Designing a minibinder against human Mucin-6

The target was human Mucin-6 (MUC6).

Target sequence: GHCSLEGGSFVTTFDARPYRFHGTCTYILLQSPQLPEDGALMAVYDKSGVSHSETSLVAVVYLSRQDKIVISQDEVVTNNGEAKWLPYKTRNITVFRQTSTHLQMATSFGLELVVQLRPIFQAYVTVGPQFRGQTRGLCGNFNGDTTDDFTTSMGIAEGTASLFVDSWRAGNCPAALERETDPCS

Starting minibinder sequence: DTLREEALRLYDEARKLMEEAIRAFEAGNFEEAFRLAMEAGRLITEAIRLAAEAIKEGDTDPWTILLLRYAEWLAEIVEEFIERVAEEL

Modelled complex:
Amino acid sequence: GHCSLEGGSFVTTFDARPYRFHGTCTYILLQSPQLPEDGALMAVYDKSGVSHSETSLVAVVYLSRQDKIVISQDEVVTNNGEAKWLPYKTRNITVFRQTSTHLQMATSFGLELVVQLRPIFQAYVTVGPQFRGQTRGLCGNFNGDTTDDFTTSMGIAEGTASLFVDSWRAGNCPAALERETDPCS
Amino acid sequence: DTLREEALRLYDEARKLMEEAIRAFEAGNFEEAFRLAMEAGRLITEAIRLAAEAIKEGDTDPWTILLLRYAEWLAEIVEEFIERVAEEL
């Protein structure tokens, strides 16, 4: 299964459903019982232009009970707040520079993340078949059906991306609709 | 911080009880499976309440939100399992 975070705020789910949203928060991309230690992949978005509606990906975070690995657009990789030289290895995770413009996080549990650093900060998530039907978050539920990929954290299938995305916020931040109506925050 | 820690403890205990409930179900011990799943449900309901309260009281750590999301997901699984076991009783 493949999920992508491209351009400023375009997402394509594991079921190949594309959508765009505008927000400045940390969001849960992927949670699954297949990730050890209650792990999740998260995406951080921030303003990218003069308009409140222009937002883009600025970091990707892998968070579990033991690790908080942050790959940010400033090309710094940290774990639990400490900067790490690449290649960086834990028992189950290796982070390394794939090319001059791409970093890769490879894992023993079927999750792979490739981060394009330049010219635009983008991320590509690949999961093995064991994740089928067992994912939640912005990357969708990986069940082969695009009609319910906008399922909120409360289990409600929405017709619009904004309500779906807002339900997956993992931070103290205003809802996307609130942000569009607030000229200055 | 204390609310988050208690929520995590209850979530872990509920997960353990559900593992036991599933094993009981697979062994055909449906009354035991039902009892264990009902207890897991009670614990996970409280874990959700505590995690939500921590967030309401200013816990801004993304981990606390993730715990709540995992607890909510487990609650759905427990409810579905209870219904499945009830069909066997």

Every structure described here, and every gain, loss or lack of change in binding, was computed rather than measured.

1. The first mutant made two replacements in the starting binder, L8E in helix 1 and T64I in helix 3. L8 had only grazed target R65, and T64 had no stable partner on the target. Predicted affinity fell sharply, so the starting design remained the incumbent. Neither new side chain held a target contact, but binder L66 picked up target I28 and L63 and a backbone hydrogen bond to Q31, while binder R69 lost its packing against I28. The bulkier isoleucine may have shifted helix 3, though the effects of the two replacements could not be separated.

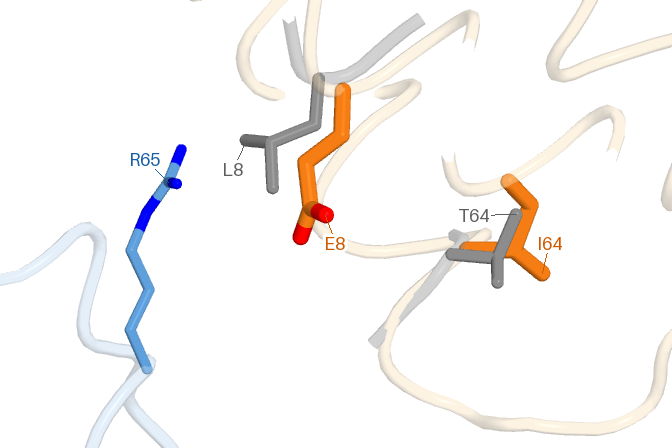
L8E and T64I are shown with target R65, with old side chains in gray, new ones in orange and target residues in blue. In every panel, a dashed line is a polar contact in that particular model; the text counts only contacts that most of the models share.

2. T60E changed a binder loop residue that had brushed target N172. Predicted affinity was essentially unchanged, and the threonine stayed. E60 formed a hydrogen bond to N172, while the one from binder Y11 to target D38 disappeared, so gain and loss may have cancelled.

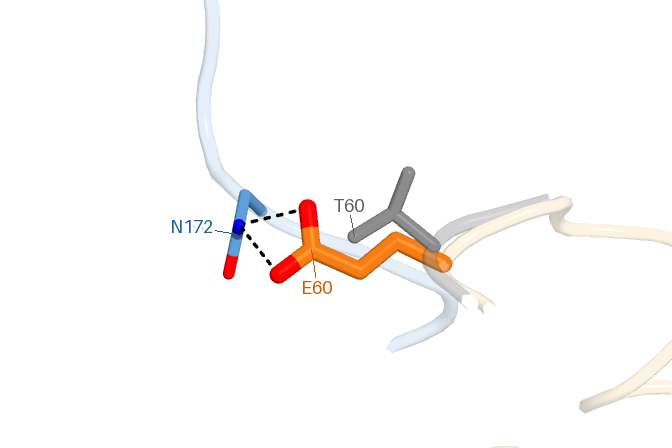
T60E is shown with target N172.

3. L8E, at the light contact with target R65, was next paired with I77L, at a helix 3 position that had not engaged the target. This mutant was predicted to bind worse and was dropped. E8 lay against R65 and formed a salt bridge with it, while L77 stayed out of the interface. These contacts did not explain the loss.

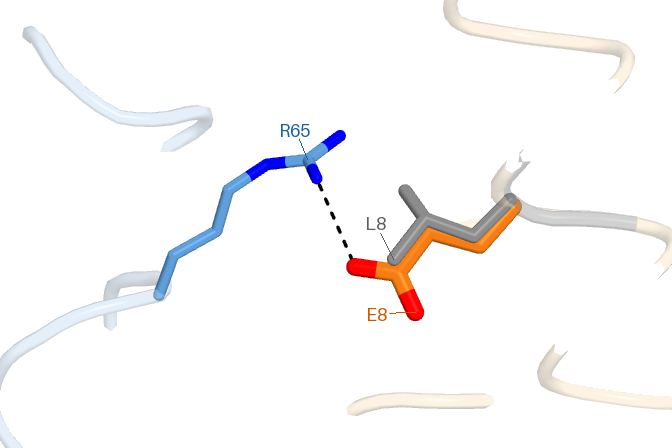
L8E is shown with target R65.

4. Here L8E came with E57K in helix 2. Of the old residues, only L8 had reached the target, just touching R65. The pair was predicted to weaken binding, and the incumbent stood. The salt bridge from E8 to R65 formed again, and K57 found no partner. Reversing the charge at position 57 may have carried an indirect cost, but it was not tested alone.

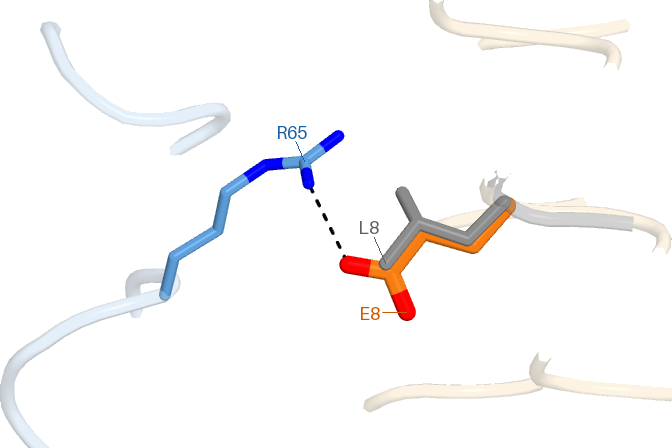
The L8E replacement is drawn with target R65.

5. L8E was then combined with D12S, one turn along helix 1. Beside L8's glancing contact, D12 had made a salt bridge with target R65 while sitting near the like charge of target D38. Predicted affinity fell, and neither replacement was kept. E8 took up a salt bridge with R65, S12 hydrogen-bonded to the same arginine, and binder W63 gained packing against target S64. One reading was that an acid at position 8 could not stand in for the one at 12.

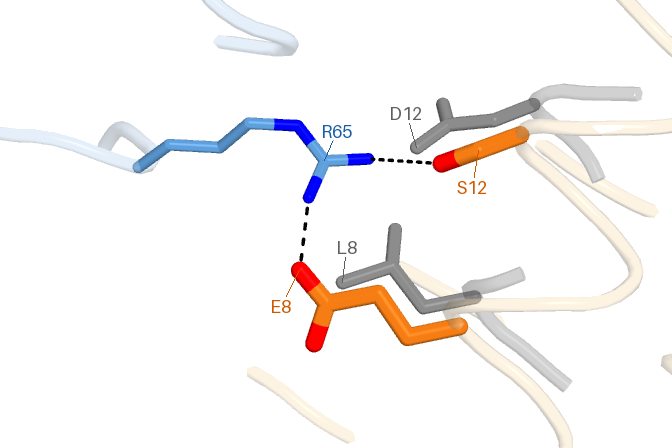
D12S and L8E are shown with target R65.

6. This mutant combined M38K and T45E in helix 2 with I65F in helix 3. M38 and T45 had made no lasting target contact, whereas I65 had rested on target A170 and G171. The combination was predicted to strengthen binding and became the incumbent. F65 covered the same loop residues, K38 and E45 stayed off the target, and binder R69 gained a hydrogen bond to the backbone of target S167. Alanine and glycine leave the backbone accessible, which plausibly suited a flat ring, although the helix 2 replacements may also have contributed.

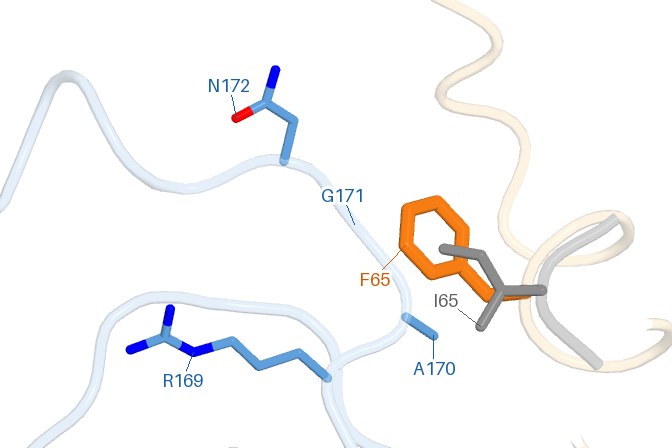
I65F is shown with target R169, A170, G171 and N172.

7. T60L in the loop came with P62V and Y70A in helix 3. T60 had skimmed target N172, and P62 had sat against M42. Y70 had packed against target Q31, S32 and D38 and hydrogen-bonded to the backbone of S32 and G39. The mutant was predicted to bind far worse and was discarded. It could not be placed reliably on the target, so no new contacts could be read. Losing both the tyrosine's ring and its hydroxyl was a likely cause, though not an isolated one.

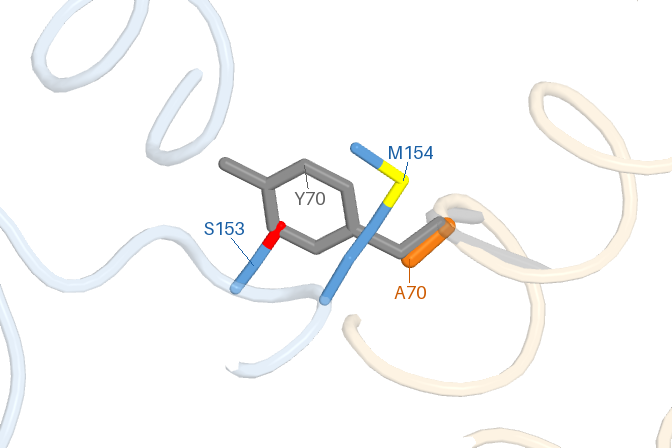
Y70A is shown with target S153 and M154, with the incumbent superimposed on the mutant.

8. W63F and W73E replaced both tryptophans of helix 3. W63 had lain against target D38, L63 and R65, and W73 had spanned two target loop segments, Q31 to P33 and Q134 to R136. Predicted affinity fell steeply, and both tryptophans were retained. The model gave no trustworthy binding orientation. Glutamate probably could not supply the broad packing surface of W73, and the smaller ring at 63 may have added to the loss.

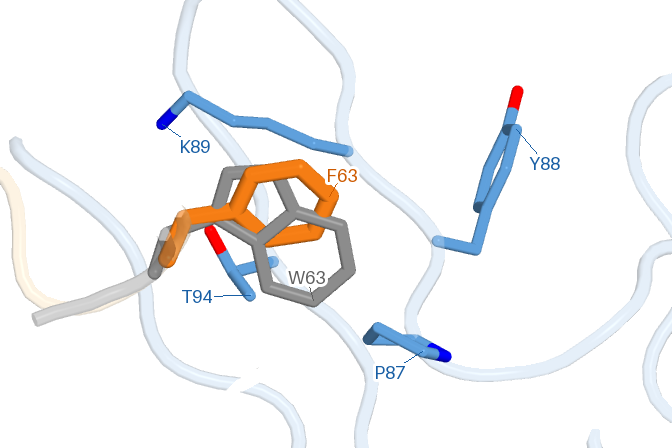
W63F is shown with target P87, Y88, K89 and T94, with the incumbent overlaid on the mutant.

9. L8E returned with I22E in helix 1 and A86E in helix 3. L8 still only grazed target R65, and the other two had no regular target contact. This mutant was predicted to bind slightly better, and all three replacements were carried forward. E8 packed against R65 and formed the salt bridge, while E22 and E86 remained outside the interface. The same bridge had appeared in mutants predicted to bind worse, so the small gain probably depended on the accompanying replacements or the changed background.

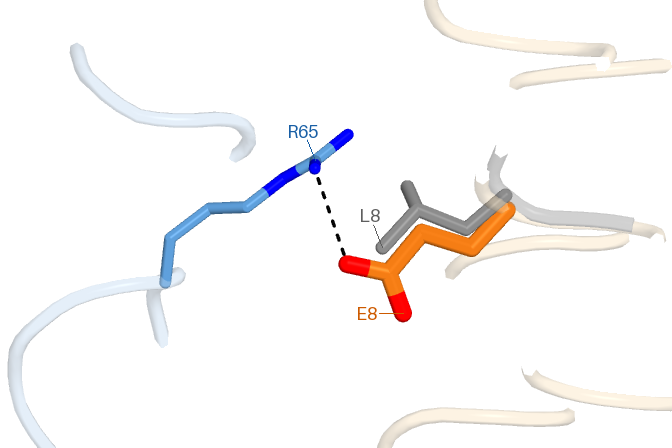
Target R65 is drawn with the L8E replacement.

10. P62I, W63Y and L66Y altered the start of helix 3. P62 had contacted target M42, W63 had covered D38, L63 and R65, and L66 had rested on A40 and M42. Together they were predicted to weaken binding greatly, and the incumbent was unchanged. The modelled complex was too uncertain to assign contacts. The nonpolar patch around A40 and M42 may not have accommodated a larger, more polar tyrosine, but any of the three could have been responsible.

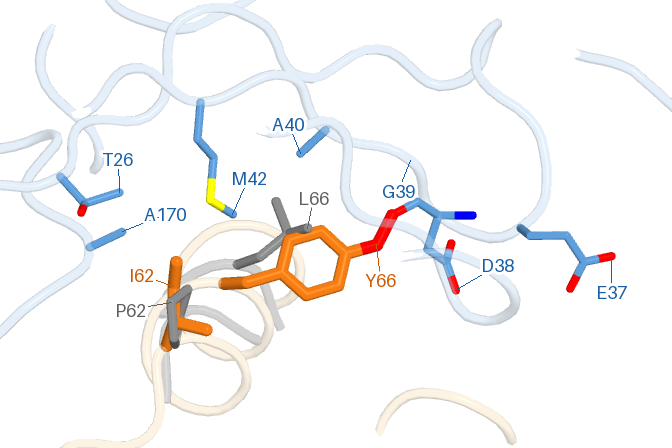
L66Y and P62I are shown with target T26, E37, D38, G39, A40, M42 and A170.

11. F65W alone enlarged the binder ring that had covered target A170 and G171. Predicted affinity fell, so the phenylalanine stayed. W65 kept those contacts and added target R169. Hydrogen bonds appeared from the backbone of binder D59 to target N172 and from binder R69 to the backbone of R169, and binder E72 met target M154. However, R69 lost its hydrogen bond to target S153, and binder E8 no longer packed against target R65. The larger ring seemed to buy its new contacts by disturbing more useful ones.

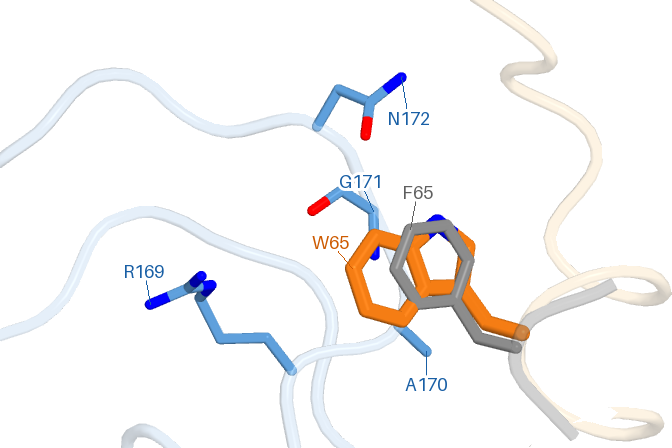
F65W is shown with target R169, A170, G171 and N172.

12. Y11F removed a hydroxyl from helix 1, and F65Y added one to helix 3. Y11 had hydrogen-bonded to target D38, and F65 had lain over A170 and G171. Predicted affinity rose slightly, making this mutant the incumbent. F11 only brushed target D38 and R65, while Y65 preserved the packing and added a hydrogen bond to the backbone of target N172. Tyrosine may have anchored the ring without tryptophan's width, though its share of the gain could not be separated from that of Y11F.

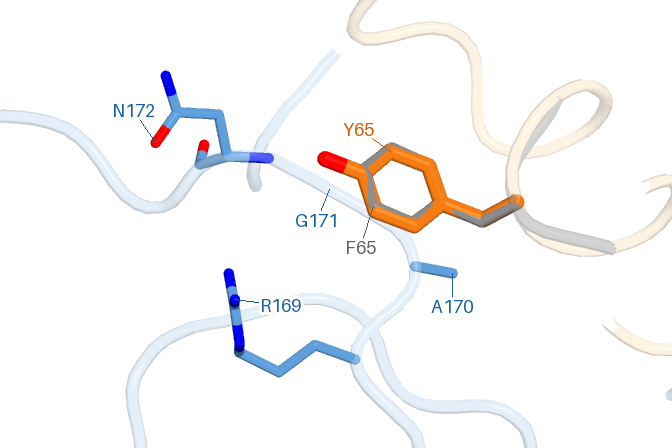
F65Y is shown with target R169, A170, G171 and N172.

13. R15H in helix 1 was paired with P62I in helix 3. R15 had formed a salt bridge with target D38, close to the like charge of target R65, and P62 had leaned on M42. The mutant was predicted to bind much worse and was set aside. H15 lost touch with the target, whereas I62 reached both M42 and L63. Binder R69 gained a hydrogen bond to the target S167 backbone and binder E72 met M154, but the packing of binder E8 on R65 and of W63 on D38 was lost. Either the missing salt bridge or the loss of proline's rigidity at the helix start could have accounted for the drop.

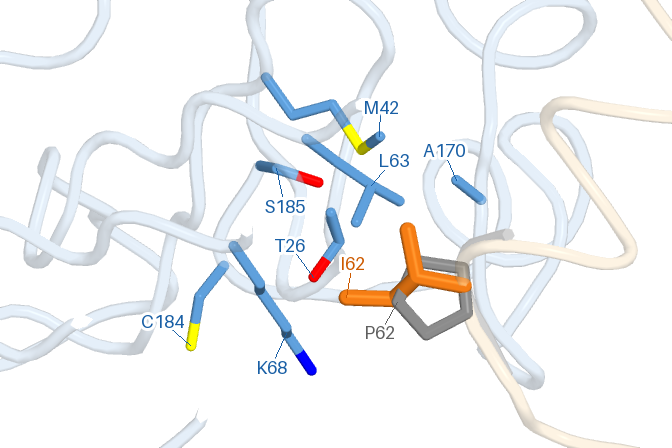
P62I is shown with target T26, M42, L63, K68, A170, C184 and S185.

14. L50E and A52Y in helix 2 were combined with T60D in the loop. L50 and A52 had no persistent target contacts, and T60 had skimmed target G171 and N172. Predicted affinity stayed about level, and the incumbent was kept. E50 found no partner, Y52 just reached target M154, and D60 grazed A170, G171 and N172. Such marginal contacts were probably too slight to matter.

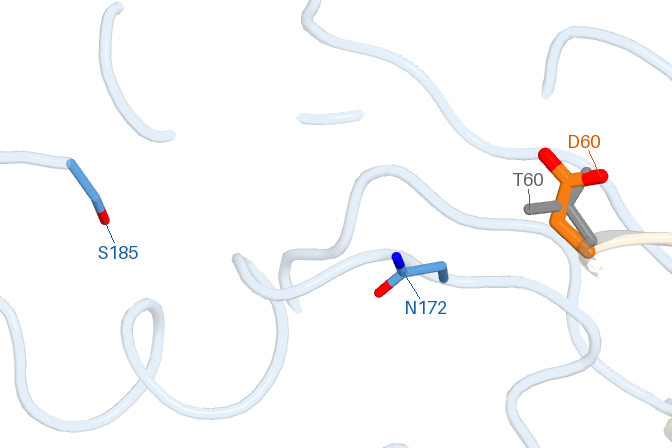
T60D is shown with target N172 and S185.

The best design was mutant 12, which carried L8E, Y11F, I22E, M38K, T45E, I65Y and A86E relative to the start. It was predicted to bind far better than the starting design, and its interface was modelled with confidence.

Final sequence: DTLREEAERLFDEARKLMEEAERAFEAGNFEEAFRLAKEAGRLIEEAIRLAAEAIKEGDTDPWTYLLLRYAEWLAEIVEEFIERVEEEL

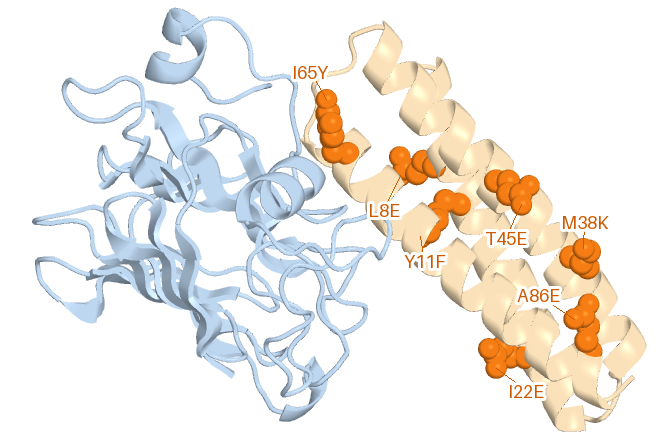
The whole final complex is shown with the target in pale blue, the binder in pale orange and the side chains that differ from the start as orange spheres.

The predictions favored an interface carried by binder helix 3. P62, W63 and L66 supplied nonpolar packing around target A40, M42 and L63. Y70 combined ring packing with hydrogen bonds to the target backbone, and W73 spread across two target loops. Binder R69 lay against target I28, S153 and W168, and E76 paired with R136, though neither was varied. At position 65, over target A170 and G171, the favored designs had a single aromatic ring, with tyrosine also reaching the N172 backbone. On helix 1 they had complementary charges, E8 and D12 for target R65 and R15 for target D38, although the E8 salt bridge did not by itself ensure a gain.

The predictions were largely indifferent to an acid at binder position 60. They disfavored tryptophan at 65 and the combinations that removed D12 or R15 or replaced P62, W63, L66, Y70 or W73. Mutants carrying T64I, I77L or E57K alongside L8E also fared worse, so a position without target contacts could not be assumed free to change.